The target is a Sel1 repeat protein from Methanomassiliicoccales: MAAEDGFMKSQYTVANCYAHGRGTKRNFKKALELHKELADKGYIKSMLYVGEAYYNGDGAPTDAAEGVKYLRMGAEKEDALCEYYMGDAYTAGRGVEKDPRKAEQWYKRAASHGHILSRKILDAKGVAYGGSDAESPFESFLRKAKSGDAQSMYIVGRYYEDGIGIDADIDQAKVWYGSAAKKGNEAAKRALADIRAREQK

The starting binder is a nanobody: QVQLVESGGGLVQAGGSLRLSCAASGITFRYYIMAWYRQDPGKQRALVARIYGPAVTEYDDSVKGRFTISRDNAKNTVHLQMNSLKPEDTAVYYCNADNPDRNLNYWGQGTQVTVSS

Numbering runs sequentially along each chain, rather than by an antibody scheme. The site is mostly helical. In the binder's CDR1, Arg30 and Tyr31 lie against target Tyr85, with acidic Asp88 and Glu52 as their respective polar partners. Binder Ile33, Tyr52 and Pro100 gather around target Leu117 and Lys120, while CDR3's Asp101 meets target His115. Every structure and binding outcome here is a computer prediction, with nothing measured. Each mutant is built on, and compared with, the best design so far, called the template.

## Mutant 1: Y31F and D101P

For the Y31F, D101P mutant, we'd expect binding to be far weaker than the template's. Phenylalanine lacks the hydroxyl that lets Tyr31 hydrogen-bond to target Glu52. Proline cannot reproduce Asp101's bonds to target His115 and the backbone of Ile116 and Leu117. No reliable pose emerges, and the two effects cannot be separated.

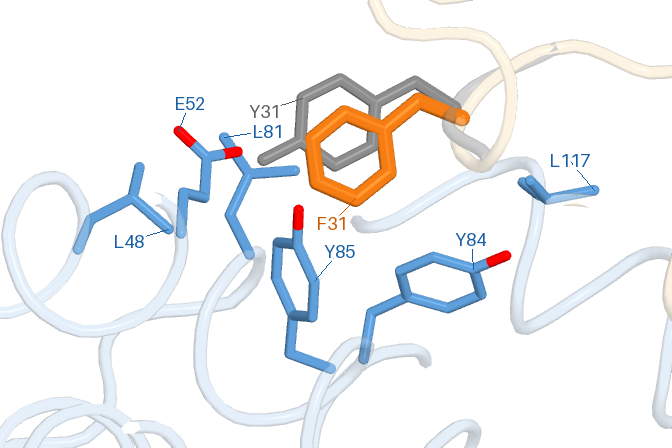
Y31F laid onto the template's pose near target Glu52, Leu81 and Tyr85, with the old side chain gray, the new one orange and target residues blue. In every panel, a dashed line is a polar contact in that particular model; the text counts only contacts that most of the models share.

## Mutant 2: Y52N

Where Y52N is made, predicted affinity drops steeply. Tyr52, in CDR2, rests on target Leu117, Lys120, Ile121 and Ala124. Small, polar asparagine is probably a poor cover for this largely aliphatic surface, and the complex cannot be placed with confidence.

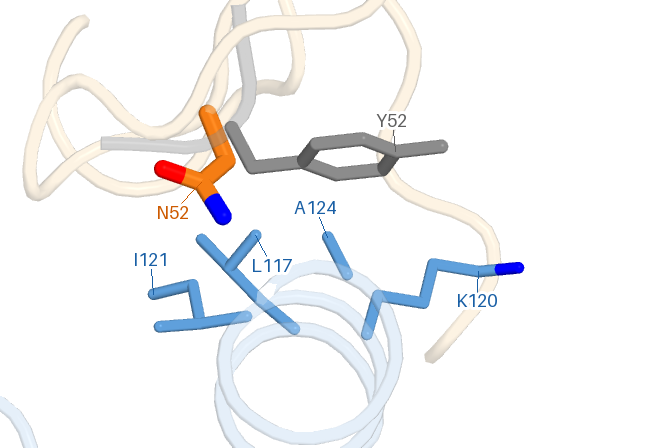
Y52N laid onto the template's pose, beside target Leu117, Lys120, Ile121 and Ala124.

## Mutant 3: Y52L

The computed binding call for Y52L is a large gain. Leucine keeps target Leu117, Lys120 and Ile121, leaving Ala124 to binder Glu58. In CDR3, Pro100 and Arg102 gain backbone hydrogen bonds with target Tyr154 and Arg190, respectively, although binder Arg30 loses its salt bridge to Asp88. A more compact hydrophobe may let the nanobody seat better. This becomes the template.

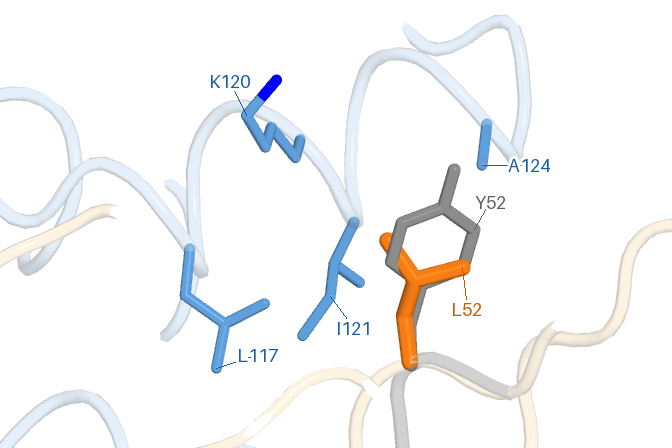
Y52L, with the old binder laid onto the new pose, at target Leu117, Lys120, Ile121 and Ala124.

## Mutant 4: L104A

The L104A replacement severely compromises predicted affinity. Leu104, in CDR3, leans on target Arg190, and alanine yields no dependable pose. A methyl group is presumably too short to reach the arginine, though a role for leucine in shaping the loop is also possible.

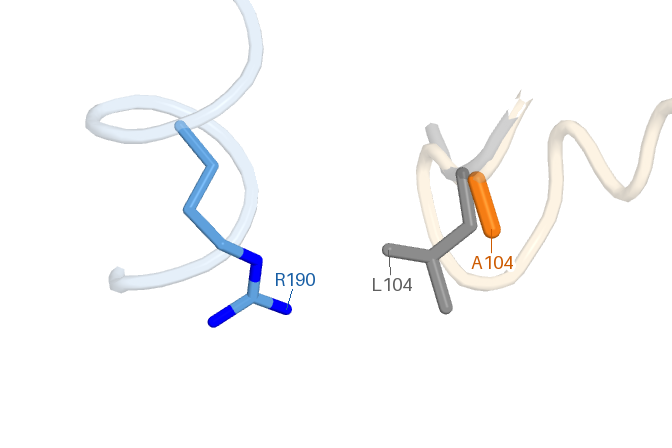
L104A beside target Arg190.

## Mutant 5: L52F

For L52F, we'd expect much weaker binding than the template's. Phenylalanine holds target Leu117 and Lys120 but misses Ile121. Binder Glu58 leaves Ala124, and Pro100 loses a backbone bond with target Arg158, even as CDR1 gains contacts. Like tyrosine, it does worse than leucine, suggesting that an aromatic ring is the wrong shape here.

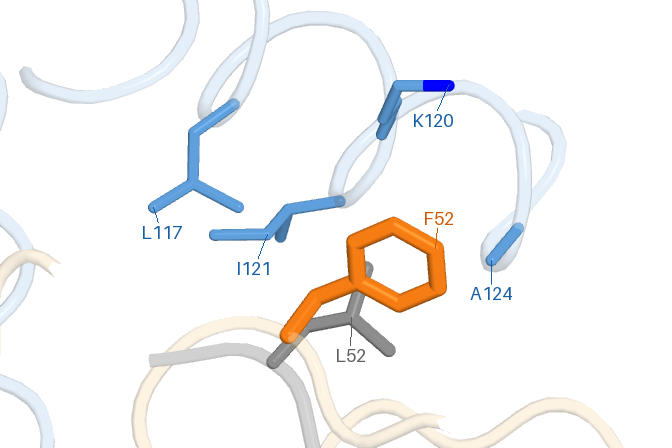
L52F among target Leu117, Lys120, Ile121 and Ala124.

## Mutant 6: D101N and N103G

Where D101N and N103G are made together, modelled affinity falls sharply. Asn101 keeps target His115 and Ile116 but loses the backbone bond to Leu117. Gly103 retains only a main-chain bond with target Tyr154, giving up Asn103's packing on Tyr154, Ala187, Arg190 and Ala191 and its hydrogen bonds to Arg158 and Asp194. Either replacement could be costly.

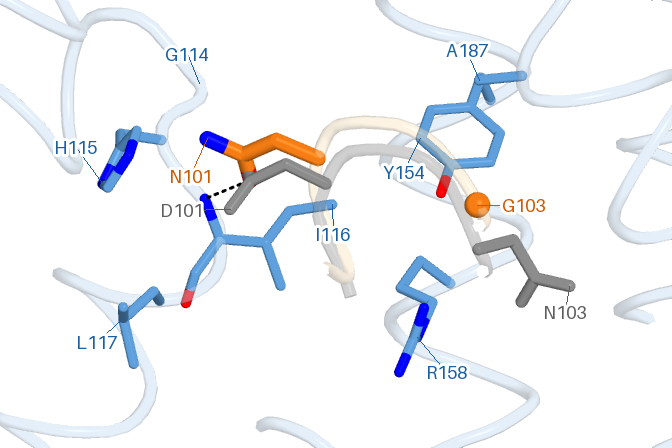
D101N and N103G, with target His115, Ile116, Leu117, Tyr154, Arg158 and Ala187.

## Mutant 7: D101N

The predicted call for D101N alone is a large loss. No trustworthy pose is found, so this replacement is damaging even with Asn103 intact. Asp101 sits at the start of a target helix, where a carboxylate can accept hydrogen bonds from the exposed backbone amides of Ile116 and Leu117. Neutral asparagine probably caps that helix less well.

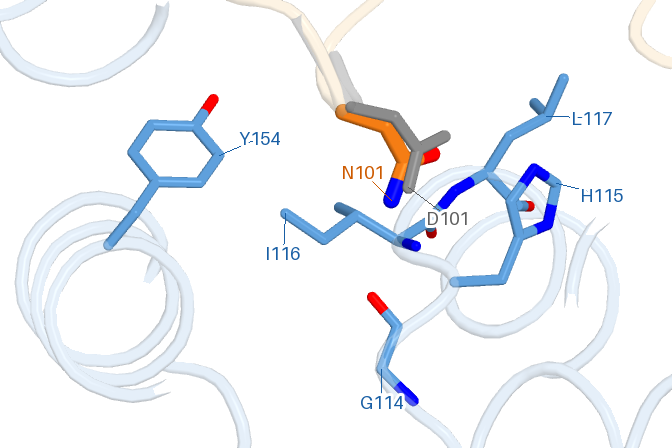
D101N laid onto the template's pose, next to target His115, Ile116 and Leu117.

## Mutant 8: L104E

The L104E replacement reduces computed affinity. Glutamate still lies against target Arg190 and adds a salt bridge to it, so the contacts alone don't explain the loss. Perhaps the pairing fails to repay the cost of stripping water from the carboxylate.

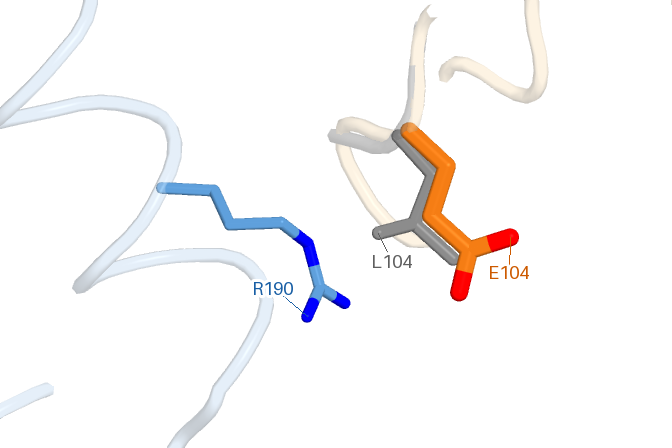
L104E beside target Arg190.

## Mutant 9: L52W and E58I

For the L52W, E58I mutant, binding is expected to be far weaker than the template's. No credible pose results. Tryptophan may crowd the target Leu117, Lys120 and Ile121 patch, in line with the other aromatics, but isoleucine also displaces Glu58 from beside target Ala124, so the blame cannot be assigned.

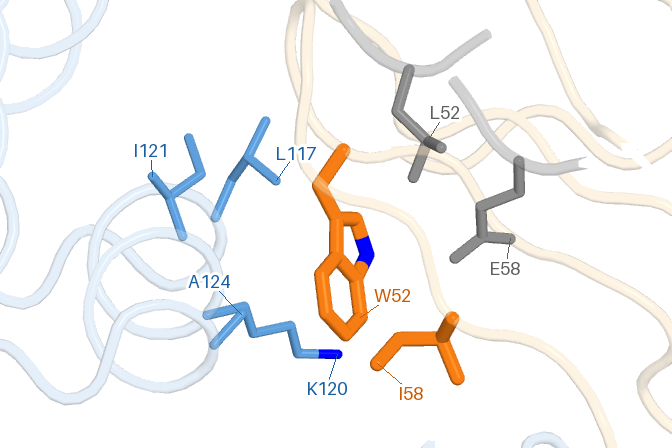
L52W and E58I, with target Leu117, Lys120, Ile121 and Ala124.

## Mutant 10: A55L

Where A55L is made, predicted affinity drops a long way. Ala55, in CDR2, only grazes target Thr91, whereas leucine packs against it. The nanobody shifts, gaining CDR1 contacts but losing Glu58's contact with target Ala124 and Pro100's backbone bonds with target Tyr154 and Arg158. The extra bulk seems to lever it out of position.

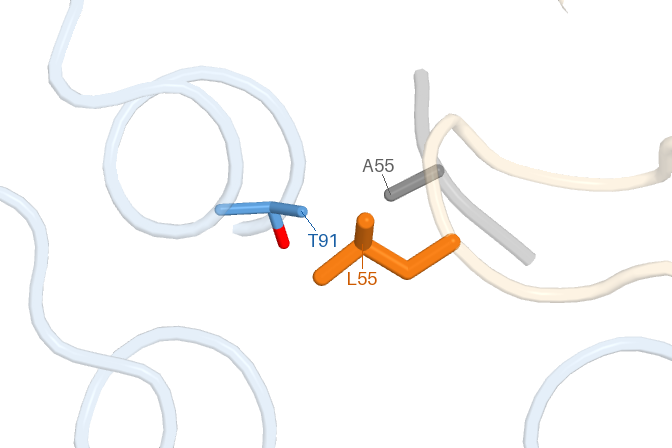
A55L beside target Thr91.

## Mutant 11: Y31S and D101S

The modelled call for Y31S with D101S is a large loss. The binder moves, and Ser31 trades target Glu52 and Leu81 for Tyr84 and a hydrogen bond to Tyr85. Ser101 abandons the helix start, making only a backbone bond with target Gln151. That fits a need for aspartate, though Ser31 may contribute to the loss.

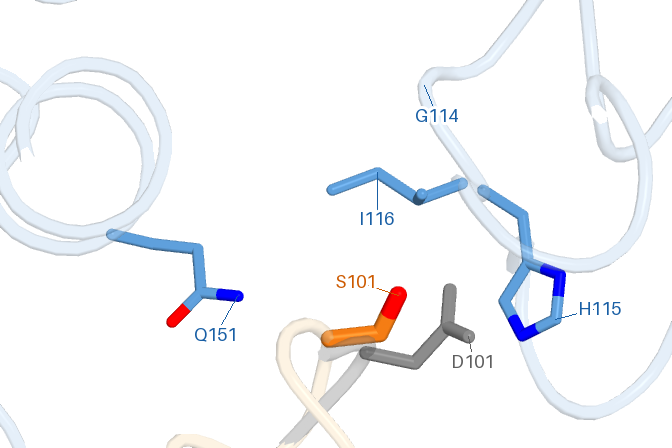
D101S, with the old binder laid onto the new pose, near target His115, Ile116 and Gln151.

## Mutant 12: E58W

The E58W replacement greatly compromises predicted affinity. Glu58 sits against target Ala124, and with tryptophan the placement becomes uncertain. The indole may be too large for this edge of the site, but no new contacts are available to confirm that.

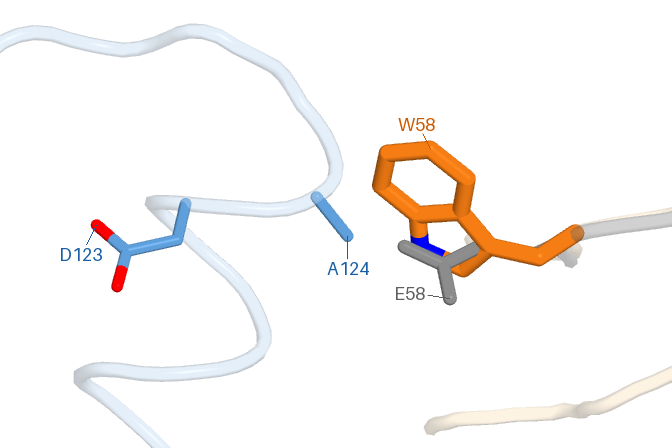
E58W laid onto the template's pose, near target Asp123 and Ala124.

## Mutant 13: Y31R and R102E

For the Y31R, R102E mutant, we'd expect stronger binding than the template's. Arg31 turns the hydrogen bond with target Glu52 into a salt bridge, keeping Leu81 while letting go of Tyr85. Glu102 preserves the backbone bond with target Arg190 and swaps a like-charge encounter for a salt bridge. Both improve charge matching, so neither can take sole credit. The pair is carried forward.

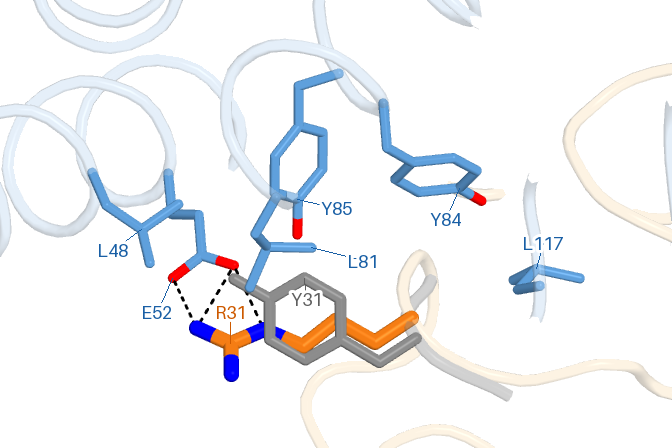
Y31R near target Glu52, Leu81 and Tyr85.

## Mutant 14: L52T and L104I

Where L52T and L104I are made, computed affinity plunges. The template's Leu52 covers target Leu117 and Lys120, and its Leu104 meets Arg190; the mutant has no convincing pose. Both new side chains branch at the beta carbon, and threonine is also shorter and more polar, so either might spoil the packing.

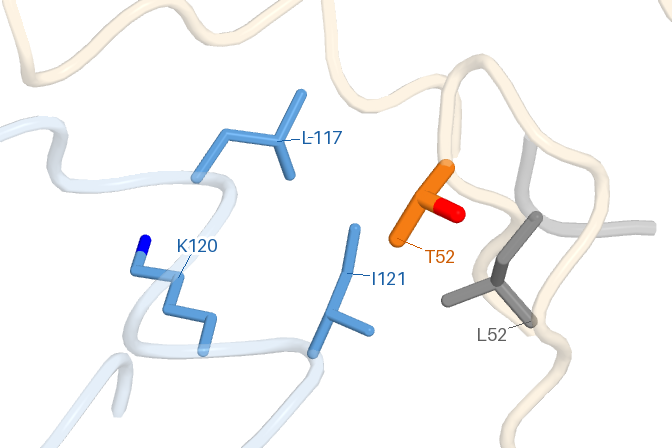
L52T beside target Leu117, Lys120 and Ile121.

## Mutant 15: D101H

The predicted binding call for D101H is a loss. Histidine still touches target His115 and finds the backbone of Gly114, but forfeits the hydrogen bonds to His115, Ile116 and Leu117. Again, the helix start appears to prefer a short carboxylate.

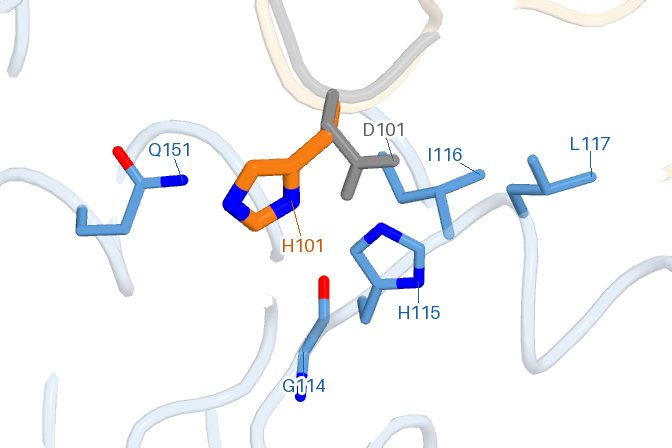
D101H near target Gly114, His115, Ile116 and Leu117.

## Mutant 16: T28R

The T28R replacement boosts predicted affinity. Thr28, in CDR1, only brushes target Glu52 and Tyr85. Arginine reaches far enough to lie along Glu52 and form salt bridges with it and Asp58, while binder Asn103 picks up a hydrogen bond to target Arg158. The positive charge plausibly suits this acidic corner, and the replacement is kept.

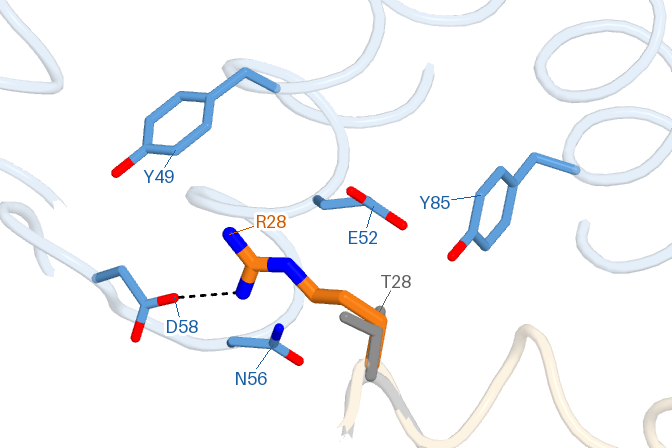
T28R near target Glu52, Asp58 and Tyr85.

## What the target wants

The best design carries T28R, Y31R, Y52L and R102E, and is predicted to bind far better than the starting nanobody: QVQLVESGGGLVQAGGSLRLSCAASGIRFRRYIMAWYRQDPGKQRALVARILGPAVTEYDDSVKGRFTISRDNAKNTVHLQMNSLKPEDTAVYYCNADNPDENLNYWGQGTQVTVSS

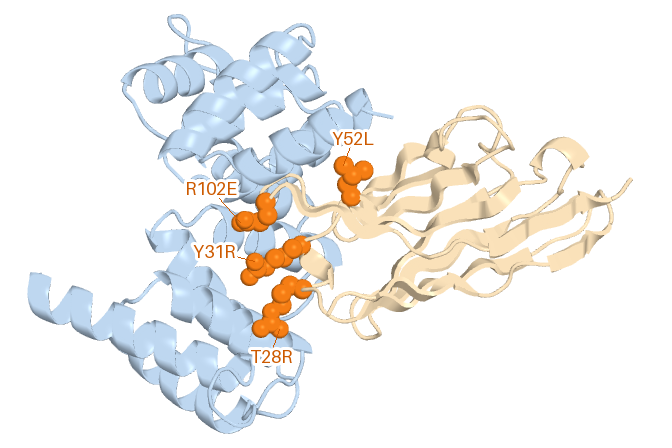
The final complex, with the target pale blue, the binder pale orange and side chains that differ from the start shown as orange spheres.

The predictions favor opposite charges at the two ends of the site. Binder Arg28 and Arg31 serve the target's acidic Glu52 and Asp58 corner, and Glu102 faces target Arg190, although Arg31 and Glu102 were only tested together. Between them, the target's Leu117 and Lys120 surface prefers a medium-sized aliphatic residue, leucine, at binder position 52, with Ile33 and Pro100 alongside. The helix start just after target His115 calls for aspartate at 101. Leucine is the favored choice at 104, and Asn103 looks worth keeping for its contacts around target Arg158, Arg190 and Asp194.

The predictions argue against aromatic or small polar residues at 52, substitutes for Asp101, alanine or glutamate at 104, and added bulk at 55 or 58. An extra contact or salt bridge is no guarantee of a predicted gain, especially when it comes at the expense of CDR3's hold on the target.